Mutational analysis of an antibody Fv against an enterococcal DUF1659 protein

The target is a DUF1659 domain-containing protein from Enterococcus, and the sequence used may represent a single domain of it. Its binding site combines lysine-rich strand and loop segments with a short helical stretch and the loop that follows. All structures and binding effects described here come from computation rather than experiment.

Target sequence: MKTLDSTKLTVVLKEPGVEKTKKQNLANITPNPEEAQIFDLGDILASFAPDATICESVIKTEQVSYRK

Starting Fv: VH: EVQLQQFGAELVKPGASVKISCKASGYTFTDHDMDWVKQSHGKSLEWIGDIDPDDGATVYNQKFKGKATLTVDKSSSTAYMELRSLTSEDTAIYYCAREEPFQLLHWGQGTSVTVSS VL: DIVMTQSPSSLSVSAGEKVTMSCKSSQSLYDKKNGANFLAWYQQKPGQPPKLLISGASTRASGVPDRFTGSGSGTDFTLTISSVQAEDLAVYYCQNYYKGLYTFGAGTKLELK

Modelled complex:
């Protein structure tokens, strides 16, 4: 039996002039988000960050259990 | 729950180095930056720098460049700060804190570093 | 570098009184993009690490009593305690974020008479 246990998105934020990125995590999101939804969430989080901060990338992490 | 475990005290001699630890639990270690803050006796808080545990990238307060070095060990979920060339002015409490972007929500209890001959 | 100036350095008041303390920054902390100020307030009780009280100049952290109010914008910020309780004895620090760097003020110590 295959079970999707969790889905997490990690939005990587890049602020111009700052070498190190910052991460914002969104846990327990709806399973199987579409790519457009993922990019929209990244852009929304970037809009709340300082200055011209952009969403550089979004990392999706899934945990799946396989049980006999 | 989120916990940041630090040892309570370090006694060191002038001129030596010390490496203090901050063991994280209750969250995915690589998901959040780890920050370090100095508090001298009877004095204000000073931000030392932060480290991204995922790739080891750091930002330092200019005041602490050459004094502090931040590292992590992902396999043990532990952040480290090494202070070199210790003087009496380095005598302080040193906190680790987990960054929630733009502020510090979860703090360790601090390690008291005492530099004396 | 941003300089954060807190005043007064200490306050001595009776329980139930209103207190106000100031935090001033050498540069504006206002972000036009989102209409927010990147300033936080922390409470530090004796023998404890700092505890986040206020983020974004005016947003109380979870579990913080509503007698704590953060206000101000740009360069001038205020923490107000509307009716001081015994458990509010602490040092209060402001902290900013600016272009990858965090800076704390020197603190305001609150004592009861």
């Amino acid at each position: 039996m295959k079970t999707l246990d969790s889905t997490k998105l990690t939005v990587v934020l890049k602020e111009p002039g700052v070498e190190k990125t910052k991460k914002q995590n969104l846990a327990n999101i709806t399973p199987n988000p579409e790519e457009a939804q993922i990019f929209d969430l990244g852009d929304i989080l970037a809009s709340f960050a300082p200055d011209a901060t952009i969403c550089e990338s979004v990392i999706k992490t899934e945990q799946v259990s396989y049980r006999k | 729950e989120v916990q940041l475990q630090q040892f309570g005290a370090e006694l060191v001699k002038p001129g030596a180095s010390v490496k203090i630890s901050c063991k994280a639990s209750g969250y995915t270690f690589t998901d959040h930056d780890m920050d370090w803050v100095k508090q001298s006796h009877g004095k204000s808080l000073e931000w030392i720098g932060d480290i991204d545990p995922d790739d080891g990238a750091t930002v330092y307060n200019q005041k602490f460049k050459g004094k502090a070095t931040l590292t992590v060990d992902k396999s043990s979920s532990t952040a480290y700060m090494e202070l070199r060339s210790l003087t009496s002015e380095d005598t302080a409490i040193y906190y680790c804190a987990r960054e929630e972007p733009f502020q510090l929500l979860h703090w360790g209890q601090g390690t008291s570093v005492t530099v004396s001959s | 570098d941003i300089v954060m100036t807190q005043s007064p350095s200490s306050l001595s008041v009776s329980a139930g009184e209103k207190v106000t303390m100031s935090c001033k920054s050498s540069q504006s902390l206002y972000d036009k993009k989102n209409g927010a100020n990147f300033l936080a307030w922390y409470q530090q009780k004796p023998g404890q690490p700092p505890k986040l009280l206020i983020s974004g100049a005016s947003t109380r952290a979870s579990g913080v009593p509503d007698r704590f109010t953060g206000s101000g914008s740009g360069t001038d910020f205020t923490l107000t305690i509307s009716s001081v309780q015994a458990e509010d004895l602490a040092v209060y620090y402001c902290q900013n974020y600016y272009k990858g760097l965090y800076t704390f003020g020197a603190g305001t110590k609150l004592e009861l008479k």

Numbering is sequential along each chain. Antibody residues are marked heavy or light, and unmarked residues belong to the target. Initially, acidic heavy-chain residues face K8, K20, K22 and K23, while light CDR-L1 lies along A46 to D51. Each design is made from, and compared with, the best so far, termed the reference.

1. For heavy D52E, predicted affinity falls relative to the reference. In CDR-H2, heavy D52 packs against K20 and forms a salt bridge with K23, whereas the mutant cannot be placed reliably on the target. Since glutamate retains the charge, its extra length may be the difficulty.

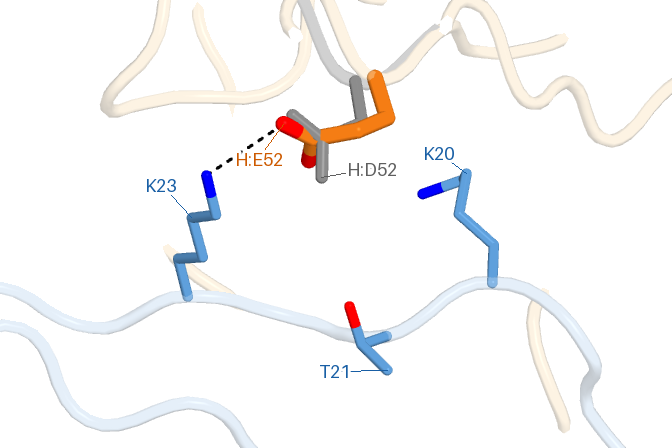
Heavy D52E near K20, T21 and K23, with the old side chain in gray, the new one in orange and target residues in blue. Each close-up shows one of several predicted models, with close polar atoms joined by dashes; a bond that most other predictions lack is treated as absent in the text.

2. With heavy D54N + light G100R, modelled binding deteriorates. The first mutation removes a charge paired with K23; the second puts a long cation in CDR-L3, where glycine only grazes E15 and V18. No dependable binding geometry emerges, and the two effects cannot be separated.

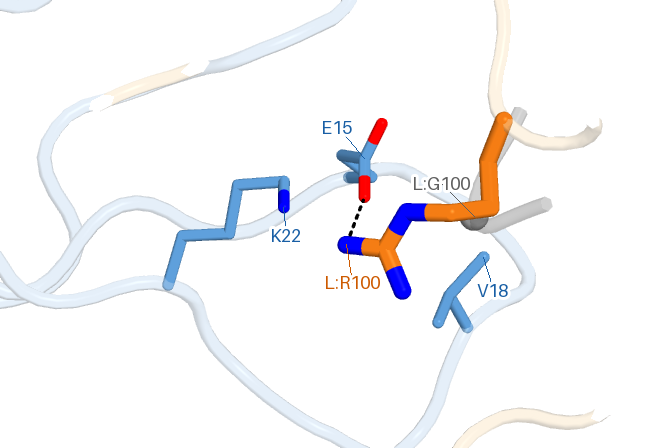
Light G100R with E15, V18 and K22.

3. In the heavy E99Y + light N34V design, predicted recognition is far poorer than in the reference. Heavy E99 in CDR-H3 forms a salt bridge with K22, and light N34 hydrogen-bonds to the backbone of F48 and A49. Tyrosine lacks the charge and valine the polar group, so either could be responsible, although the mutant's position is too uncertain to inspect.

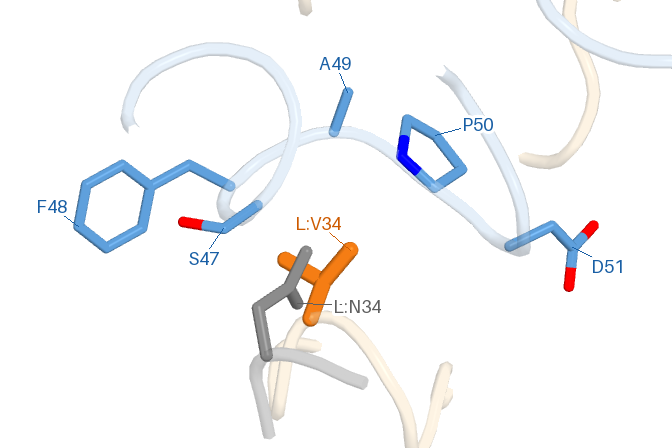
Light N34V, overlaid on the earlier design's pose, beside S47 to D51.

4. With light D31N + K33R + N34S, computed binding comes out stronger. Light D31 sits close to the like-charged D51; asparagine removes that repulsion and hydrogen-bonds to the backbone of S47, A49 and D51. Light R33 keeps the lysine's backbone bonds to A46 and A49, reaches those of P50 and T53, and forms a salt bridge with D51. Light S34 gives up the asparagine's hydrogen bonds but still rests against F48. Better electrostatic matching plausibly explains the gain, though no single mutation can be credited. This design becomes the reference.

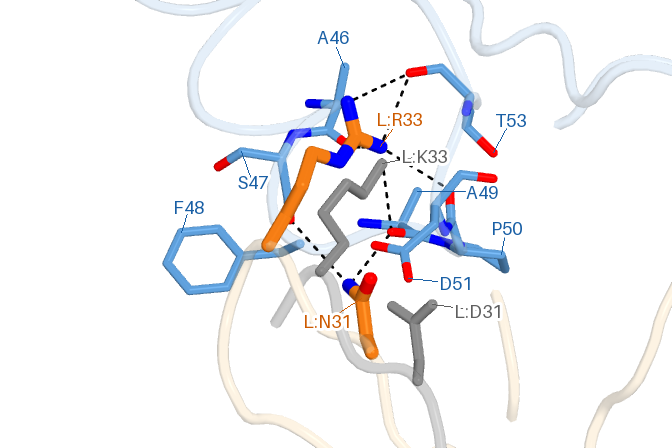
Light K33R and D31N against A46 to D51 and T53.

5. Heavy D54L is predicted to be affinity-neutral. Leucine only brushes K23, but heavy D33 takes up a salt bridge to that lysine, perhaps compensating for the lost one. Light N31 and R33 each lose an interaction with D51. The charge at heavy 54 thus appears dispensable, which casts some suspicion on light G100R in design 2. The reference is unchanged.

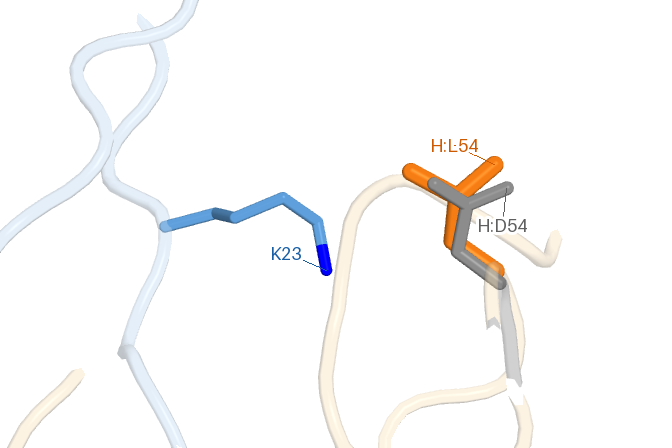
Heavy D54L beside K23.

6. Heavy T30N + heavy V59L + light R33F behaves as a compromised binder in the prediction. Heavy N30 loses the backbone hydrogen bond to K23, while heavy L59 packs on K20 as valine does. Light F33 merely lies against D51, having neither the charge nor the donors with which arginine holds this loop. That is the likeliest cause, although the salt bridge from heavy D33 to K22 also disappears.

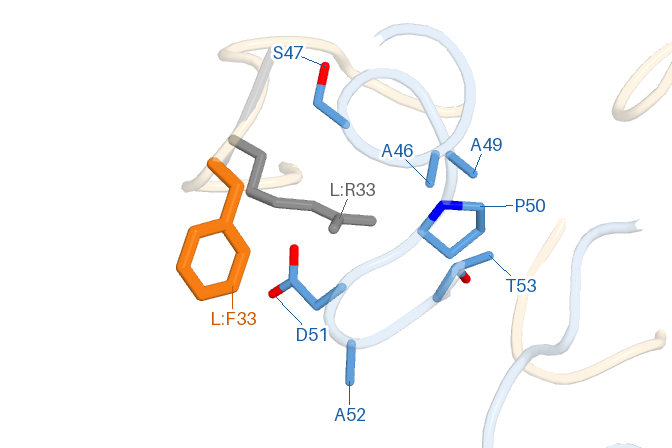
Light R33F with A46, S47 and A49 to T53.

7. For heavy D50Q + light Y97F, expected affinity falls sharply. Heavy D50 pairs with both K20 and K22, and light Y97 hydrogen-bonds to E15 while packing on E15, K22 and P50. The mutations preserve approximate size but remove a charge and a hydroxyl, respectively. The complex is no longer modelled with confidence, suggesting that at least one of these groups matters.

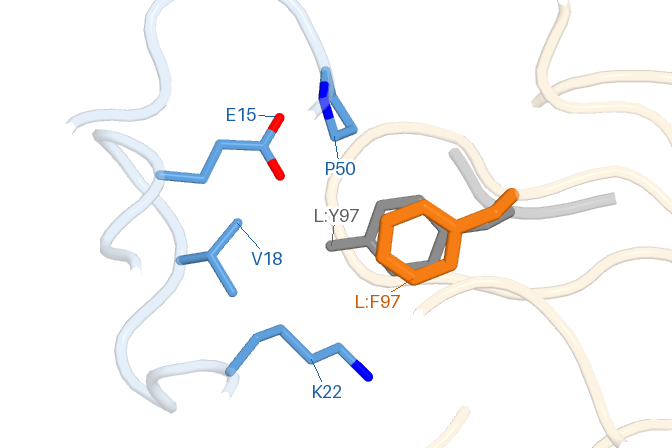
Light Y97F among E15, V18, K22 and P50.

8. With light S34V, predicted binding deteriorates greatly. Serine packs against F48, whereas the valine mutant finds no reliable orientation. A branched, nonpolar side chain may crowd the end of the target helix or disturb CDR-L1. This isolated effect suggests that the same valine contributes to the outcome of design 3.

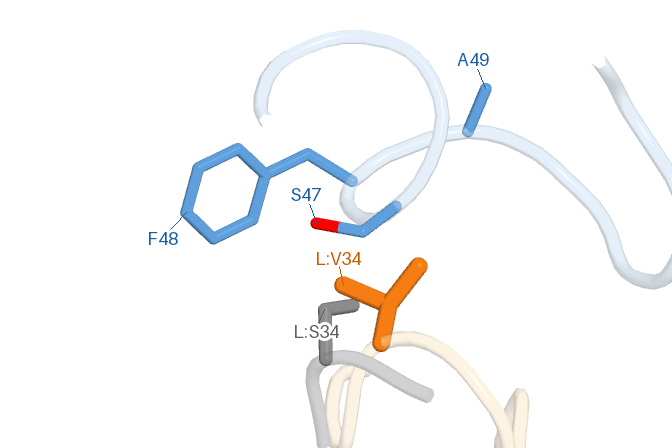
Light S34V next to S47, F48 and A49.

9. In the heavy T58I + light S34Y design, modelled recognition is much poorer. Heavy 58 remains at the fringe of K20. Light Y34 extends its packing from F48 to S47, but light N31 and R33 lose hydrogen bonds to D51, and light R33 another to A49. The large ring probably displaces its neighbours, although the heavy mutation cannot be excluded.

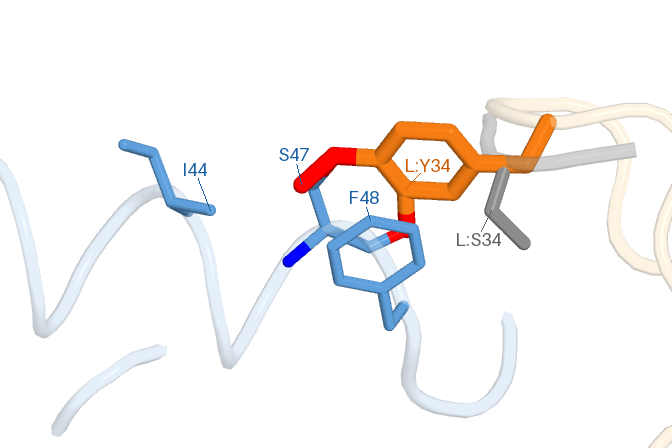
Light S34Y with I44, S47 and F48.

10. With heavy P101F, predicted binding comes out stronger than for the reference. The CDR-H3 proline makes only glancing contact with K22, K23 and Q24. Phenylalanine packs against Q24, L45, F48 and A49, reaching a largely hydrophobic patch between strand and helix. Burying this surface apparently outweighs the loss of the backbone bond from heavy T30 to K23. The mutation is carried forward.

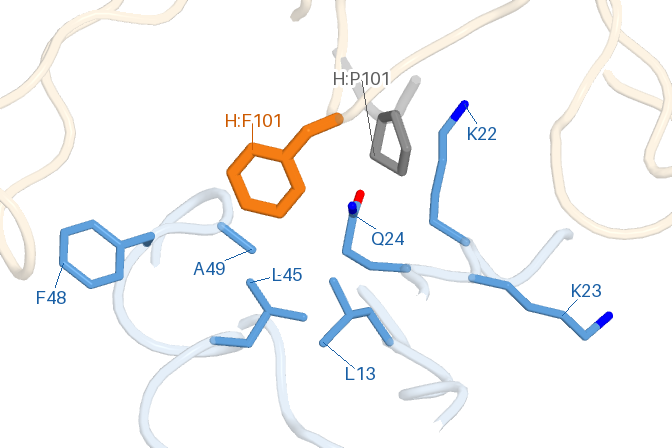
Heavy P101F with L13, K22 to Q24, L45, F48 and A49.

11. Heavy D31E + F102Y is computed to be affinity-enhancing. Heavy E31 preserves the salt bridge with K8 and the contacts with N25, and heavy Y102 packs on K22, A49 and P50 as phenylalanine does. Elsewhere, heavy D55 gains a salt bridge to K23 and light R33 engages D51 more closely. The mutated residues' own contacts do not explain the gain, which may reflect a small shift in fit. Both mutations enter the reference.

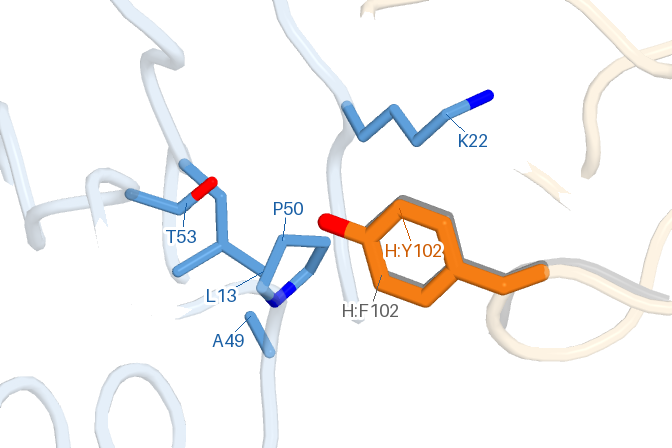
Heavy F102Y with L13, K22, A49, P50 and T53.

12. Light N31K + K32E behaves as a weaker predicted binder. Light N31 packs on P50 and D51 and hydrogen-bonds to the D51 backbone, whereas lysine scarcely reaches them. Light E32 loses the lysine's backbone bond to D51 and brings negative charge near that aspartate. The pairing of heavy D55 with K23 also lapses. Charge complementarity at light 31 seems no substitute for a close fit, though either mutation may be responsible.

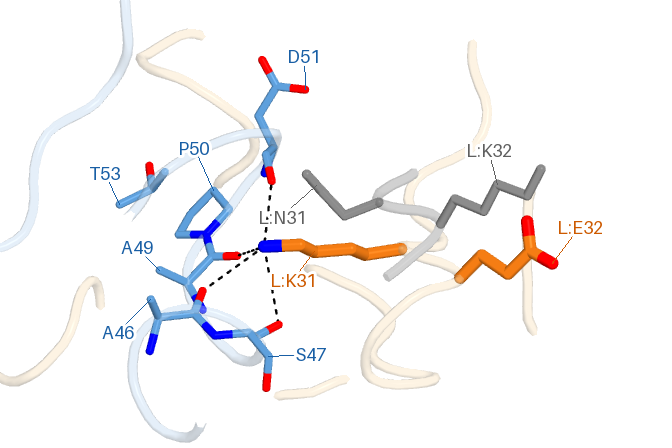
Light N31K + K32E beside A46, S47, A49 to D51 and T53.

13. For heavy D52Y + light R33K + light Y97E, predicted affinity drops steeply. Heavy Y52 exchanges the K23 salt bridge for packing on K23 and a hydrogen bond to N25. Light K33 keeps the arginine's contacts except the bond to P50. Light E97 abandons the tyrosine's packing and hydrogen bond and sets a negative charge beside E15. This repulsion and the lost salt bridge are the more plausible causes.

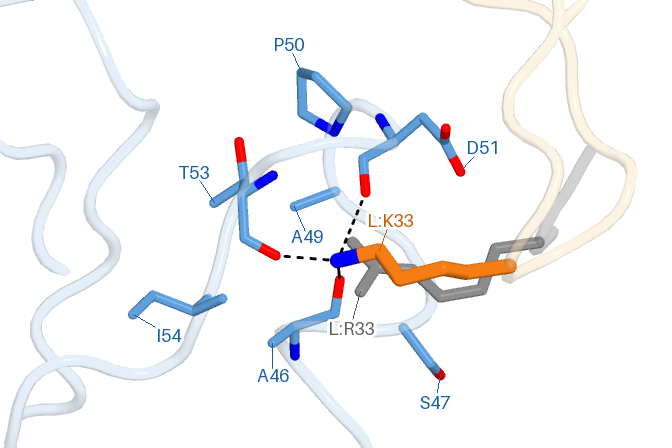
Light R33K with A46, S47, A49 to D51, T53 and I54.

14. With heavy D50E + light R33K, computed binding holds steady. Heavy E50 maintains the salt bridges to K20 and K22 and adds packing on K20, while light K33 reproduces the arginine's contacts. Both positions appear to tolerate a charge-preserving exchange, which points to the other mutations in design 13. The reference is retained.

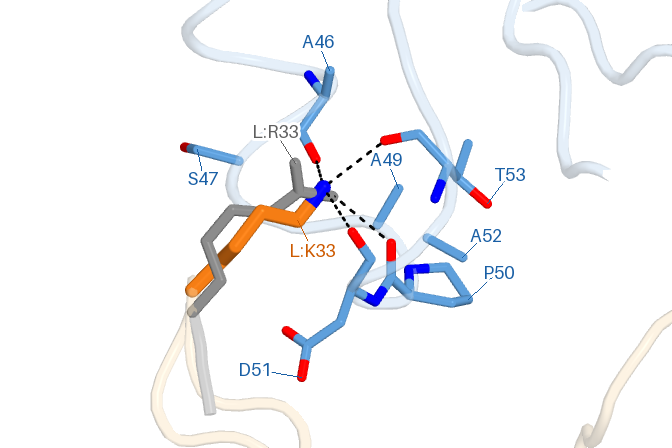
Light R33K against A46, S47 and A49 to T53.

15. In the light N31Y + K99F design, expected recognition is far poorer. Light Y31 keeps its contacts with D51 but leaves P50, and light F99, like the lysine, stays peripheral to E15. Despite new contacts with Q24, F48 and P50, light K32 and R33 lose backbone bonds to D51, and light Y97 its hydrogen bond to E15. The added bulk may unseat the light chain.

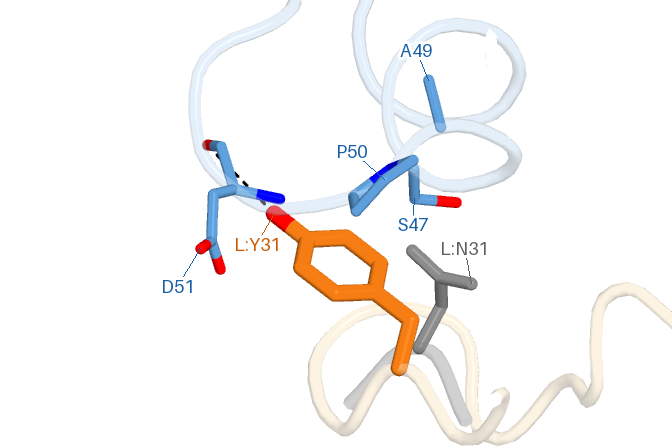
Light N31Y near S47 and A49 to D51, with the old binder overlaid on the new pose.

16. With heavy T58G + light K32Q + light G100Y, modelled binding comes out much weaker. Heavy 58 remains marginal to K20, and light Q32 loses the backbone bond to D51. Light Y100 packs on V18 and K22 and hydrogen-bonds to K20 and K22, where glycine contributes little. However, light N31 loses contacts with P50 and D51, and heavy D55 separates from K23. The ring may shift the interface, though its effect is not isolated.

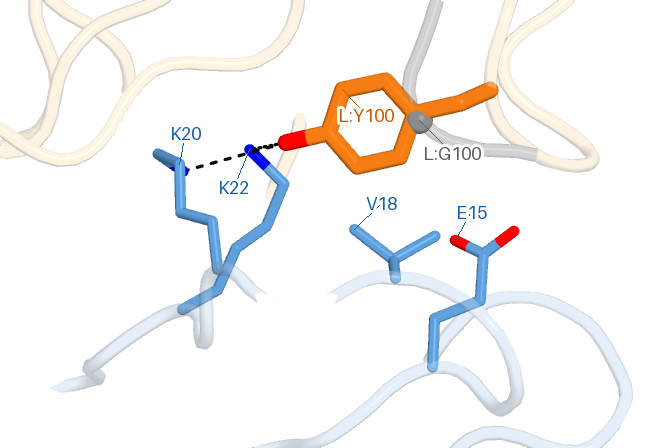
Light G100Y with E15, V18, K20 and K22.

The best design overall is design 11, which combines heavy D31E + P101F + F102Y with light D31N + K33R + N34S. It is predicted to bind far better than the starting Fv, through a confidently modelled interface.

Final Fv: VH: EVQLQQFGAELVKPGASVKISCKASGYTFTEHDMDWVKQSHGKSLEWIGDIDPDDGATVYNQKFKGKATLTVDKSSSTAYMELRSLTSEDTAIYYCAREEFYQLLHWGQGTSVTVSS VL: DIVMTQSPSSLSVSAGEKVTMSCKSSQSLYNKRSGANFLAWYQQKPGQPPKLLISGASTRASGVPDRFTGSGSGTDFTLTISSVQAEDLAVYYCQNYYKGLYTFGAGTKLELK

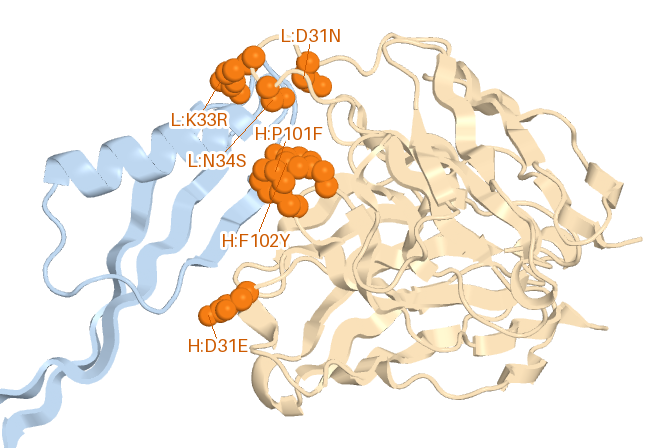
The final complex, with the target in pale blue, the Fv in pale orange and side chains that differ from the start as orange spheres.

The predictions favor an acidic heavy chain facing the target's lysines: heavy 31 for K8, heavy 33, 50 and 99 for K20 and K22, and heavy 52 and 55 for K23. Heavy 50 appears to accept either acid, whereas heavy 52 prefers aspartate. Aromatic residues at heavy 101 and 102 cover the surface around L45, F48, A49 and P50, and light Y97 supplies both packing and a hydrogen bond to E15. Along A46 to T53, the favored arrangement is asparagine at light 31, lysine at light 32, arginine or lysine at light 33 and serine at light 34.

The predictions argue against valine at light 34 and, less directly, against bulky residues at light 31, 34 and 100, acids near E15 or D51, and removing the charges that face K20 and K22. Added contacts appear to help chiefly when the light chain's hydrogen bonds to the target backbone survive.